# Working through a nanobody interface with a hemerythrin-like protein

The target was a hemerythrin-like domain-containing protein from Candidatus Lambdaproteobacteria bacterium RIFOXYD2_FULL_50_16, possibly just one domain of it. The binder was a 113-residue nanobody, numbered sequentially rather than by an antibody scheme. All structures and binding effects here came from computation, not measurement.

Target sequence: MDIGWDESLATGIKSIDDEHQRLFGYIADLETALSKGKSKEVLTPIFDGLLEYTLFHFGHEEQLFSQYQYANSSQHLALHDLFITNMKALRSKFDSKGNFGVASDLLNFLTQWLIDHILGEDEKYLPLFEEKGVK

Starting nanobody: DVQLVESGGGLVQPGGSLRLSCAASESIAGIQGIAWYRQGPGEQRELVAVIFSKGFIYYADSVKGRFTISRDNAKNMVYLLMSNLRPEDTAVYYCNRSRRGPWGQGTQVTVSS

The two are predicted to dock like this:
Amino acid sequence: MDIGWDESLATGIKSIDDEHQRLFGYIADLETALSKGKSKEVLTPIFDGLLEYTLFHFGHEEQLFSQYQYANSSQHLALHDLFITNMKALRSKFDSKGNFGVASDLLNFLTQWLIDHILGEDEKYLPLFEEKGVK
Amino acid sequence: DVQLVESGGGLVQPGGSLRLSCAASESIAGIQGIAWYRQGPGEQRELVAVIFSKGFIYYADSVKGRFTISRDNAKNMVYLLMSNLRPEDTAVYYCNRSRRGPWGQGTQVTVSS
Repeated sequence: MDIGWDESLATGIKSIDDEHQRLFGYIADLETALSKGKSKEVLTPIFDGLLEYTLFHFGHEEQLFSQYQYANSSQHLALHDLFITNMKALRSKFDSKGNFGVASDLLNFLTQWLIDHILGEDEKYLPLFEEKGVK
Repeated sequence: DVQLVESGGGLVQPGGSLRLSCAASESIAGIQGIAWYRQGPGEQRELVAVIFSKGFIYYADSVKGRFTISRDNAKNMVYLLMSNLRPEDTAVYYCNRSRRGPWGQGTQVTVSS
């Protein structure tokens, strides 16, 4: 999918928007490496960096959910857990079958998931965070 | 900066249809995402749909299957075709490229029997 960061994805919360923008940066790095035909040994650190940053970002959102007692936190956390489980499964498949088509499918899944999550699920916490003045 | 002007709102019966228009002051060909939002009486503004220049479309769950967003780059227009309208769809509808604003006047949609 050929979609990057732009203002249509902004939540209006600077700290969250900066983190989302960095996630799209990791995705762009992965896409660039794939388009240049880089090896599995080059792609693996990029994918691992993306996963680690995702965990950091999810941790930040989850801390805010706890701090401000977000009513749908359990549902949102479940989506985070499901994504991490799926990411780890795809990482394992990439290890065993690491061809270009598998890597391209992974990239499209990551991009689609991130956009759907931002526009669908992250939108749901905005009323609370705007009320509480989260920056 | 591009200005986006909403039009096409009105009074409609439940189950009816309405098409909203978003007219841009400049070319939209280079704008990745353009979205429709709505704000019901006493409610906060919520995202309805987004259309991206590469064809990807997002719909909020509350409107999925009933609303269709489309984009005409040659005419610098974005449309929201609303079908099977419900009283809960009553709101002022806005188009924008950013949730941060600035916001236009919007266009009122009222669904009542």

The site combined the target's N-terminal segment with a helical stretch from Q112 to L126. It mixed hydrophobic residues (I3, L9, I115, L119) with acidic ones (D2, D6, E7, D17, E123). At the start, the nanobody's CDR1 lay against the N-terminal segment, while CDR2 and CDR3 reached both parts and the framework touched the helical side. Each round altered the incumbent, the best design up to that point.

## Round 1: position 97

Judged against the incumbent, R to L at position 97 conferred diminished predicted binding. This CDR3 residue had made a backbone-to-backbone hydrogen bond with the target's S8, and the variant could not be placed reliably. Leucine has the same backbone atoms, so that bond alone did not explain the loss. Arginine may have supported the loop or complemented the acidic site.

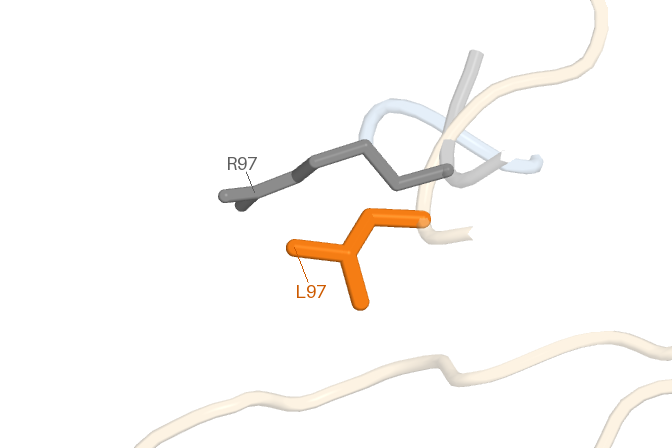
R to L at position 97, with no target residue near enough to draw; close-ups show the old side chain in gray, the new in orange and target residues in blue. Only one of the repeated predictions is pictured each time, with dashes for its possible hydrogen bonds; the discussion ignores those that don't recur across predictions.

## Round 2: position 32

When Q to Y at position 32 was applied, predicted binding stayed about flat. In CDR1, glutamine had packed against the target's I3 and D6 and hydrogen-bonded to the G4 backbone. Tyrosine kept only the D6 contact. Elsewhere, the binder's Y58 reached target D116, while its F52 lost I3 and its F56 lost M1. Gains and losses apparently balanced, and the incumbent stayed.

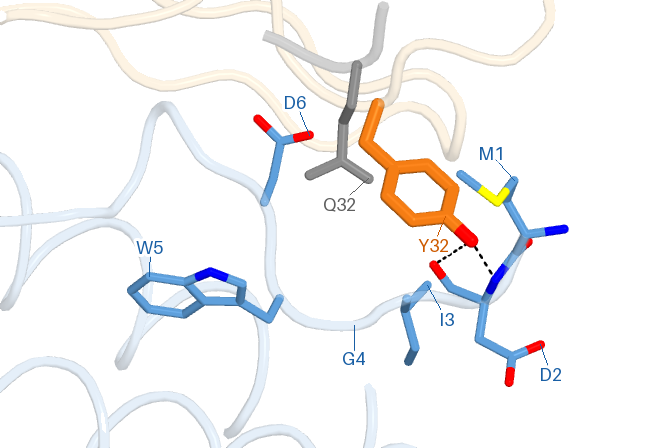
Q to Y at position 32, beside target residues M1 through D6.

## Round 3: position 99

With Y replacing R at position 99, the binder was predicted to grip the target far worse. The CDR3 arginine had rested against target T11 and L126 and formed a salt bridge with E123. No dependable model of the variant complex emerged. One possibility was that a broad, rigid ring fitted poorly where a flexible chain had lain.

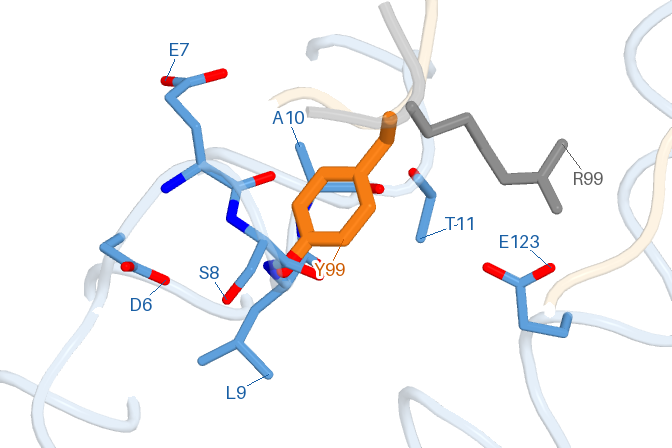
R to Y at position 99, overlaid on the earlier pose near target S8, T11 and E123.

## Round 4: positions 58 and 100

Relative to the incumbent, Y to I at position 58 with R to T at position 100 weakened predicted binding. Y58, in CDR2, had covered the target's L119 and G120, and R100, in CDR3, had paired with its E7 and D17. The variant's placement was uncertain. Losing either the flat ring or the positive charge could have been responsible.

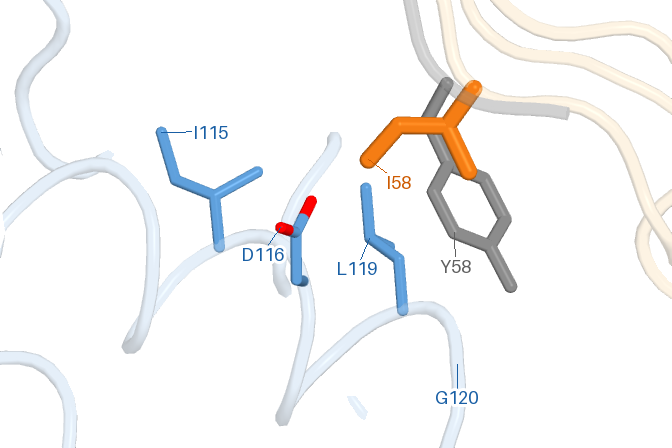
Y to I at position 58, near target I115, D116, L119 and G120.

## Round 5: positions 58 and 99

When Y to L at position 58 and R to L at position 99 were applied together, computed binding went down sharply. The pair removed the ring over target L119 and G120 and the charge facing E123. With no credible pose to inspect, neither leucine could be blamed individually.

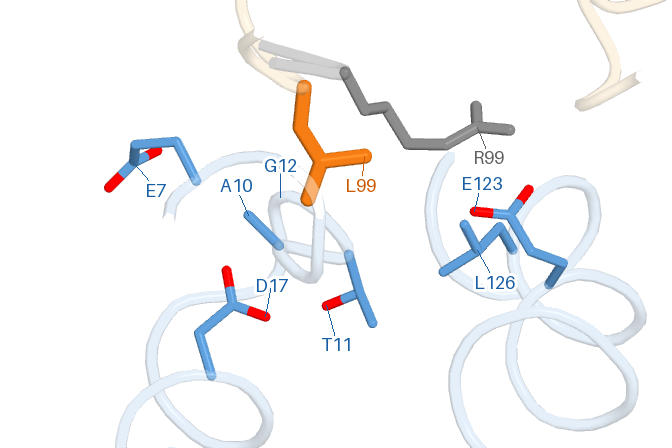
R to L at position 99, overlaid on the earlier pose near target T11, E123 and L126.

## Round 6: position 98

With S to P at position 98, the binder's modelled grip was worse. This CDR3 serine had only grazed the target's E7, so it had little contact to lose, yet the variant found no clear binding position. Proline restricts the backbone and lacks an amide hydrogen, so it may have distorted the loop beside the binder's R97.

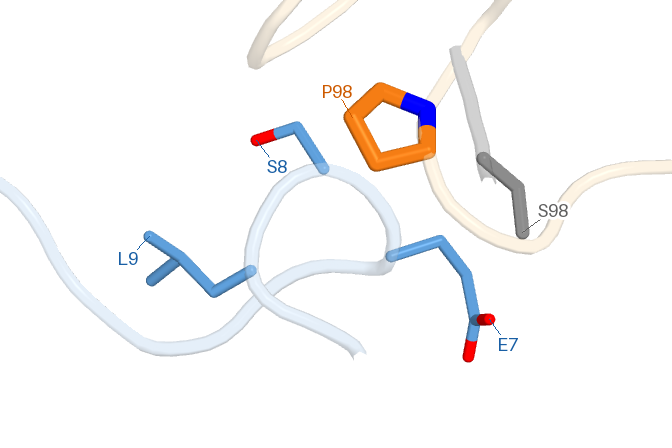
S to P at position 98, overlaid on the earlier pose beside target E7, S8 and L9.

## Round 7: position 50

Compared with the incumbent, V to I at position 50 conferred weaker predicted binding. The CDR2 valine had packed against target L119, and the isoleucine variant lacked a trustworthy pose. Both side chains are branched and hydrophobic, which suggested that there was little room for an extra carbon.

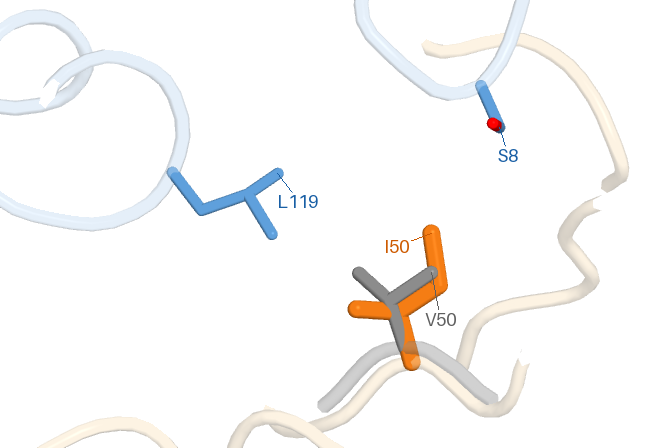
V to I at position 50, with target S8 and L119.

## Round 8: positions 58 and 98

Once Y to L at position 58 and S to G at position 98 were introduced, predicted binding fell steeply. The ring on target L119 and G120 was gone, as was the serine skimming E7, and the complex could not be modelled with confidence. Every aliphatic replacement at 58 had fared poorly, hinting that a ring suited this surface. None had been tested alone, however, and glycine might also have loosened CDR3.

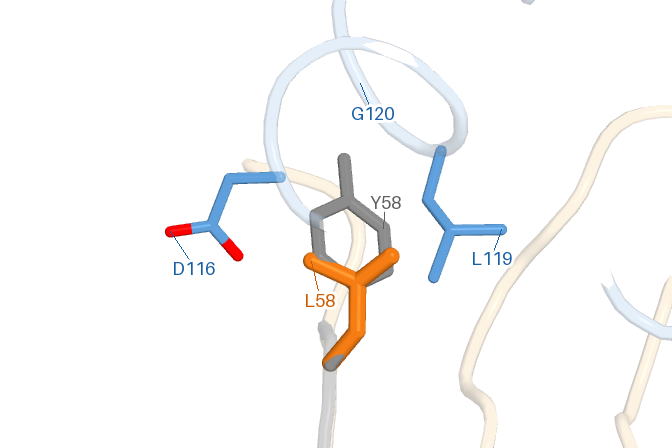
Y to L at position 58, overlaid on the earlier pose near target D116, L119 and G120.

## Round 9: position 97

With R to E at position 97, the binder was expected to hold the target far less well. No reliable pose showed whether the backbone bond to target S8 survived. Neutral leucine had been unfavorable here and negative glutamate was more so. That order fitted a preference for positive charge near an acidic site, although R97 had no salt bridge to the target.

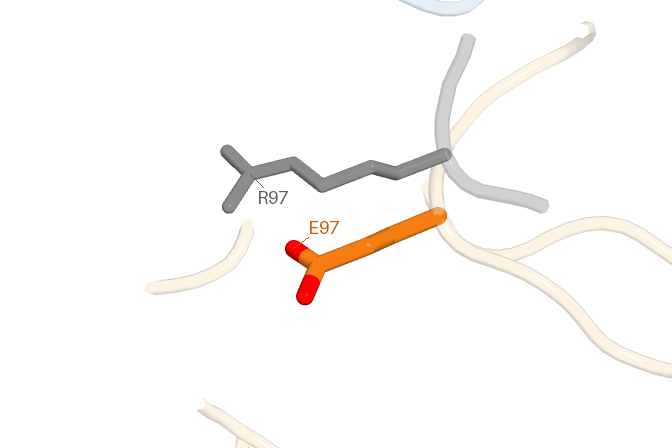
R to E at position 97, with no target residue close enough to show.

## Round 10: positions 98 and 100

Set against the incumbent, S to N at position 98 with R to G at position 100 reduced predicted binding. The light touch of S98 on target E7 and the salt bridges from R100 to E7 and D17 gave way to an unresolved pose. As in round 4, losing R100 accompanied a decline, but a second replacement again obscured the cause.

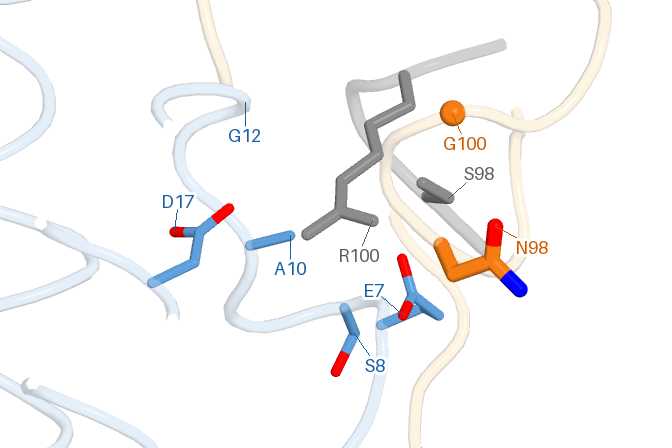
S to N at position 98 and R to G at position 100, overlaid on the earlier pose near target E7, S8 and D17.

## Round 11: positions 56 and 99

When F to R at position 56 and R to G at position 99 were applied, modelled binding dropped a long way. F56, in CDR2, had packed against target M1, I3, Q112 and I115, a largely nonpolar patch that would probably suit a charge poorly. Glycine at 99 also left no side chain to meet T11, E123 or L126. The variant had no convincing pose, and either change could have caused that.

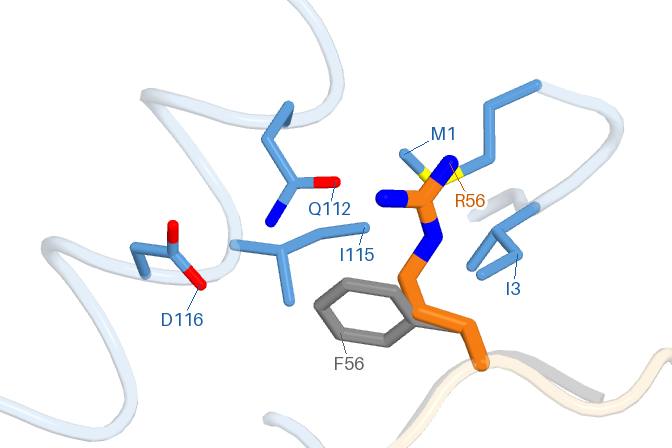
F to R at position 56, overlaid on the earlier pose near target M1, I3, Q112 and I115.

## Round 12: positions 33 and 58

With G to R at position 33 and Y to F at position 58, the binder was predicted to grip the target better. In CDR1, G33 had offered a backbone hydrogen bond to target D6. Arginine instead bonded to the S8 backbone and packed against L9 and L119, its long chain spanning both parts of the site. The ring at 58, now without its hydroxyl, moved from target L119 and G120 to Q112, I115 and D116.

The whole pose shifted. The binder's Q32, Y37 and Q44 gained hydrogen bonds to the backbones of target D2, L119 and K124, respectively. Its Q32 also lost I3, and its F52 lost L9 and L119. Neither replacement could take sole credit, and both passed into the new incumbent.

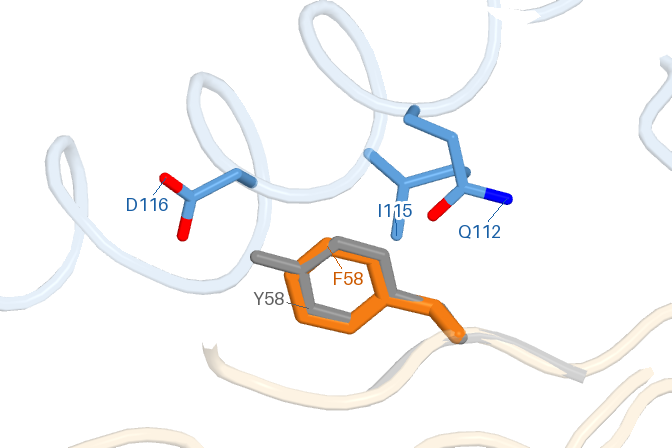
Y to F at position 58 near target Q112, I115 and D116, with the old binder overlaid on the new pose.

## Round 13: positions 55 and 98

Judged against the new incumbent, G to K at position 55 with S to I at position 98 conferred essentially no change in predicted binding. In CDR2, G55 had made a backbone hydrogen bond to target D2, whereas lysine packed against and bonded to N108. Isoleucine pressed on target S8, which serine had only brushed.

The pose moved again. The binder's R33 gained a bond to the target's G4 backbone, F56 reached Q112 and F58 reached L119, but the framework bonds from Y37 and Q44 disappeared. This looked like an even trade, and neither replacement was kept.

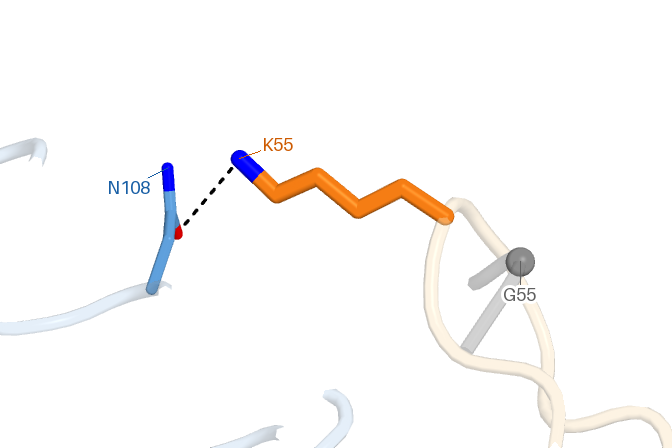
G to K at position 55 beside target N108, with the old binder overlaid on the new pose.

## Round 14: position 99

When R to L at position 99 was applied alone, predicted binding went up greatly. In the incumbent, arginine had bonded to the backbones of target L9 and I118, packed against T11, I118 and L126, and paired with E123. Leucine gave up those polar links but nestled among L9, T11, I118, L119, E123 and L126, while its backbone bonded to that of S8. The binder's Y37 also gained packing on target L119, and its R100 on G12.

Filling this largely hydrophobic pocket with a compact side chain seemed to outweigh the salt bridge. The same leucine had been part of a much weaker design in round 5, but with L58 and without R33, so context probably mattered. This variant became the incumbent.

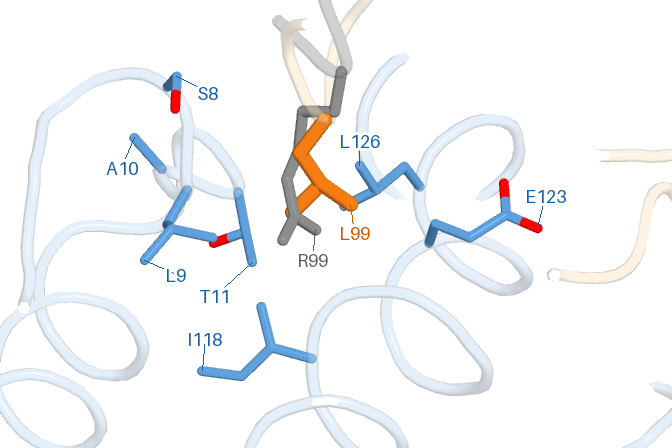
R to L at position 99, among target L9, T11, I118, E123 and L126.

## Round 15: positions 55 and 56

With G to V at position 55 and F to M at position 56, the binder's computed grip was far worse. Both original residues had made backbone hydrogen bonds to target D2, and F56 had packed against D2, I3, T111 and I115. The variant could not be positioned reliably. Branched valine may have strained the CDR2 turn, or methionine may have covered the patch less well than a ring.

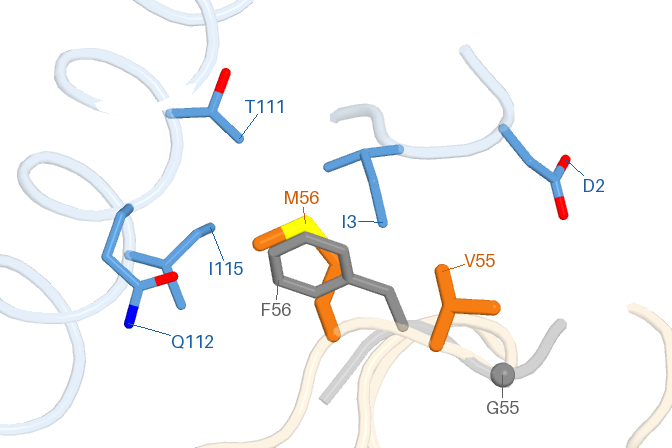
G to V at position 55 and F to M at position 56, near target D2, I3, T111 and I115.

## Round 16: position 52

Relative to the incumbent, F to I at position 52 conferred greatly diminished predicted binding. This CDR2 ring had lain against target D2, I3 and I115, and without it the pose was uncertain. Isoleucine is also hydrophobic, so the reach and flat shape of phenylalanine were probably what counted.

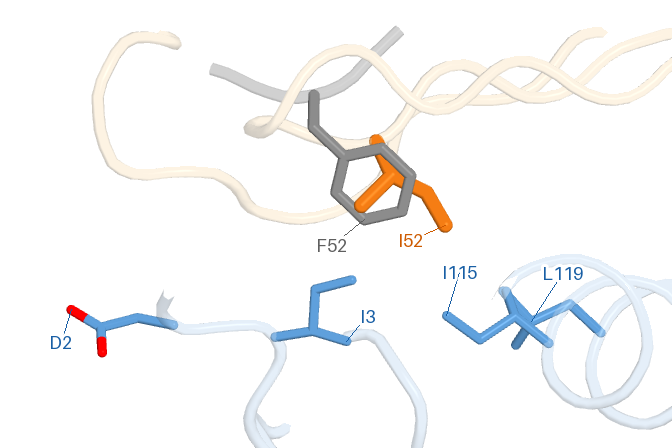
F to I at position 52, near target D2, I3, I115 and L119.

## Round 17: position 32

When Q to Y at position 32 was applied to this incumbent, predicted binding went up. Tyrosine preserved glutamine's hydrogen bond to the target's G4 backbone and added packing on D6. The binder's L99 gained contact with target A10, although R33 lost L9, and F52 packing and a K54 backbone bond to D2 were lost.

In round 2, the same replacement had forfeited the G4 bond and made no clear difference. The altered pose apparently let tyrosine both bond and pack, and it was kept.

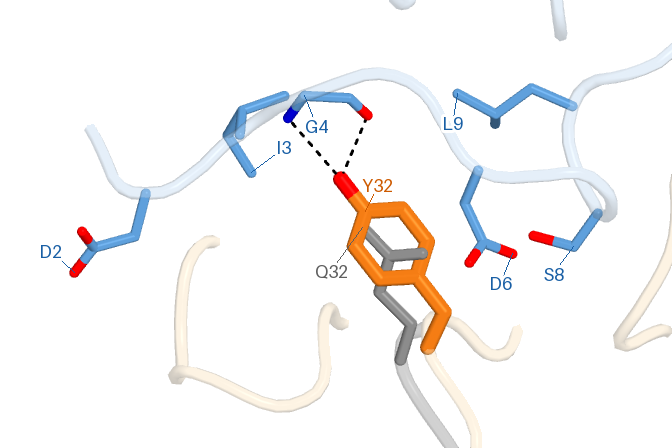
Q to Y at position 32, near target D2, G4, D6 and S8.

## What this target wants from a binder

The best design carried Y32, R33, F58 and L99. It had a confidently modelled interface and was predicted to bind far better than the starting nanobody.

Final nanobody: DVQLVESGGGLVQPGGSLRLSCAASESIAGIYRIAWYRQGPGEQRELVAVIFSKGFIFYADSVKGRFTISRDNAKNMVYLLMSNLRPEDTAVYYCNRSLRGPWGQGTQVTVSS

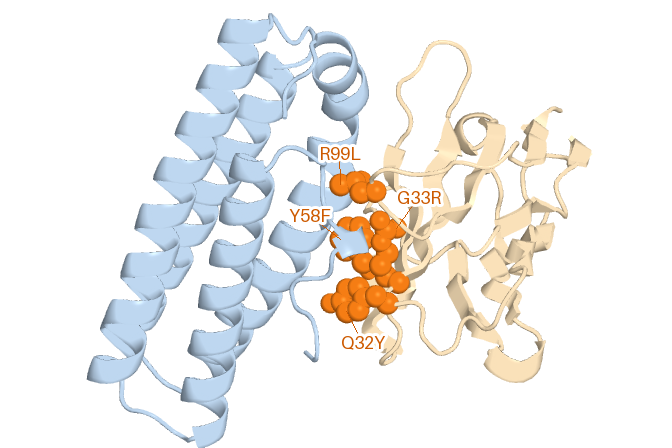
The final complex, with the target in pale blue, the binder in pale orange and side chains that differ from the start as orange spheres.

The predictions favored hydrophobic packing anchored by hydrogen bonds to the target's backbone. In the final pose, position 99 was best served by leucine, which filled the pocket around target L9, T11, L119 and L126. Aromatic rings at binder positions 52, 56 and 58 covered target I115 and its surroundings, and the small V50 met L119. The evidence for a ring was clearest at 52, since 56 and 58 were only changed in pairs.

In CDR1, the models favored tyrosine at 32 against target G4 and D6, and arginine at 33, introduced together with F58, reaching S8 and L119. The binder's framework completed the interface, with Y37 and L47 on target L119, Q44 bonded to N72 and K124, and R45 paired with E123.

The predictions argued against isoleucine at 50 or 52, leucine or glutamate in place of R97, proline at 98 and tyrosine at 99, each tested in only one background. Paired replacements that removed R100 or the rings at 56 or 58 also fared poorly. Positions 32 and 99 showed that such verdicts could change with the rest of the binder.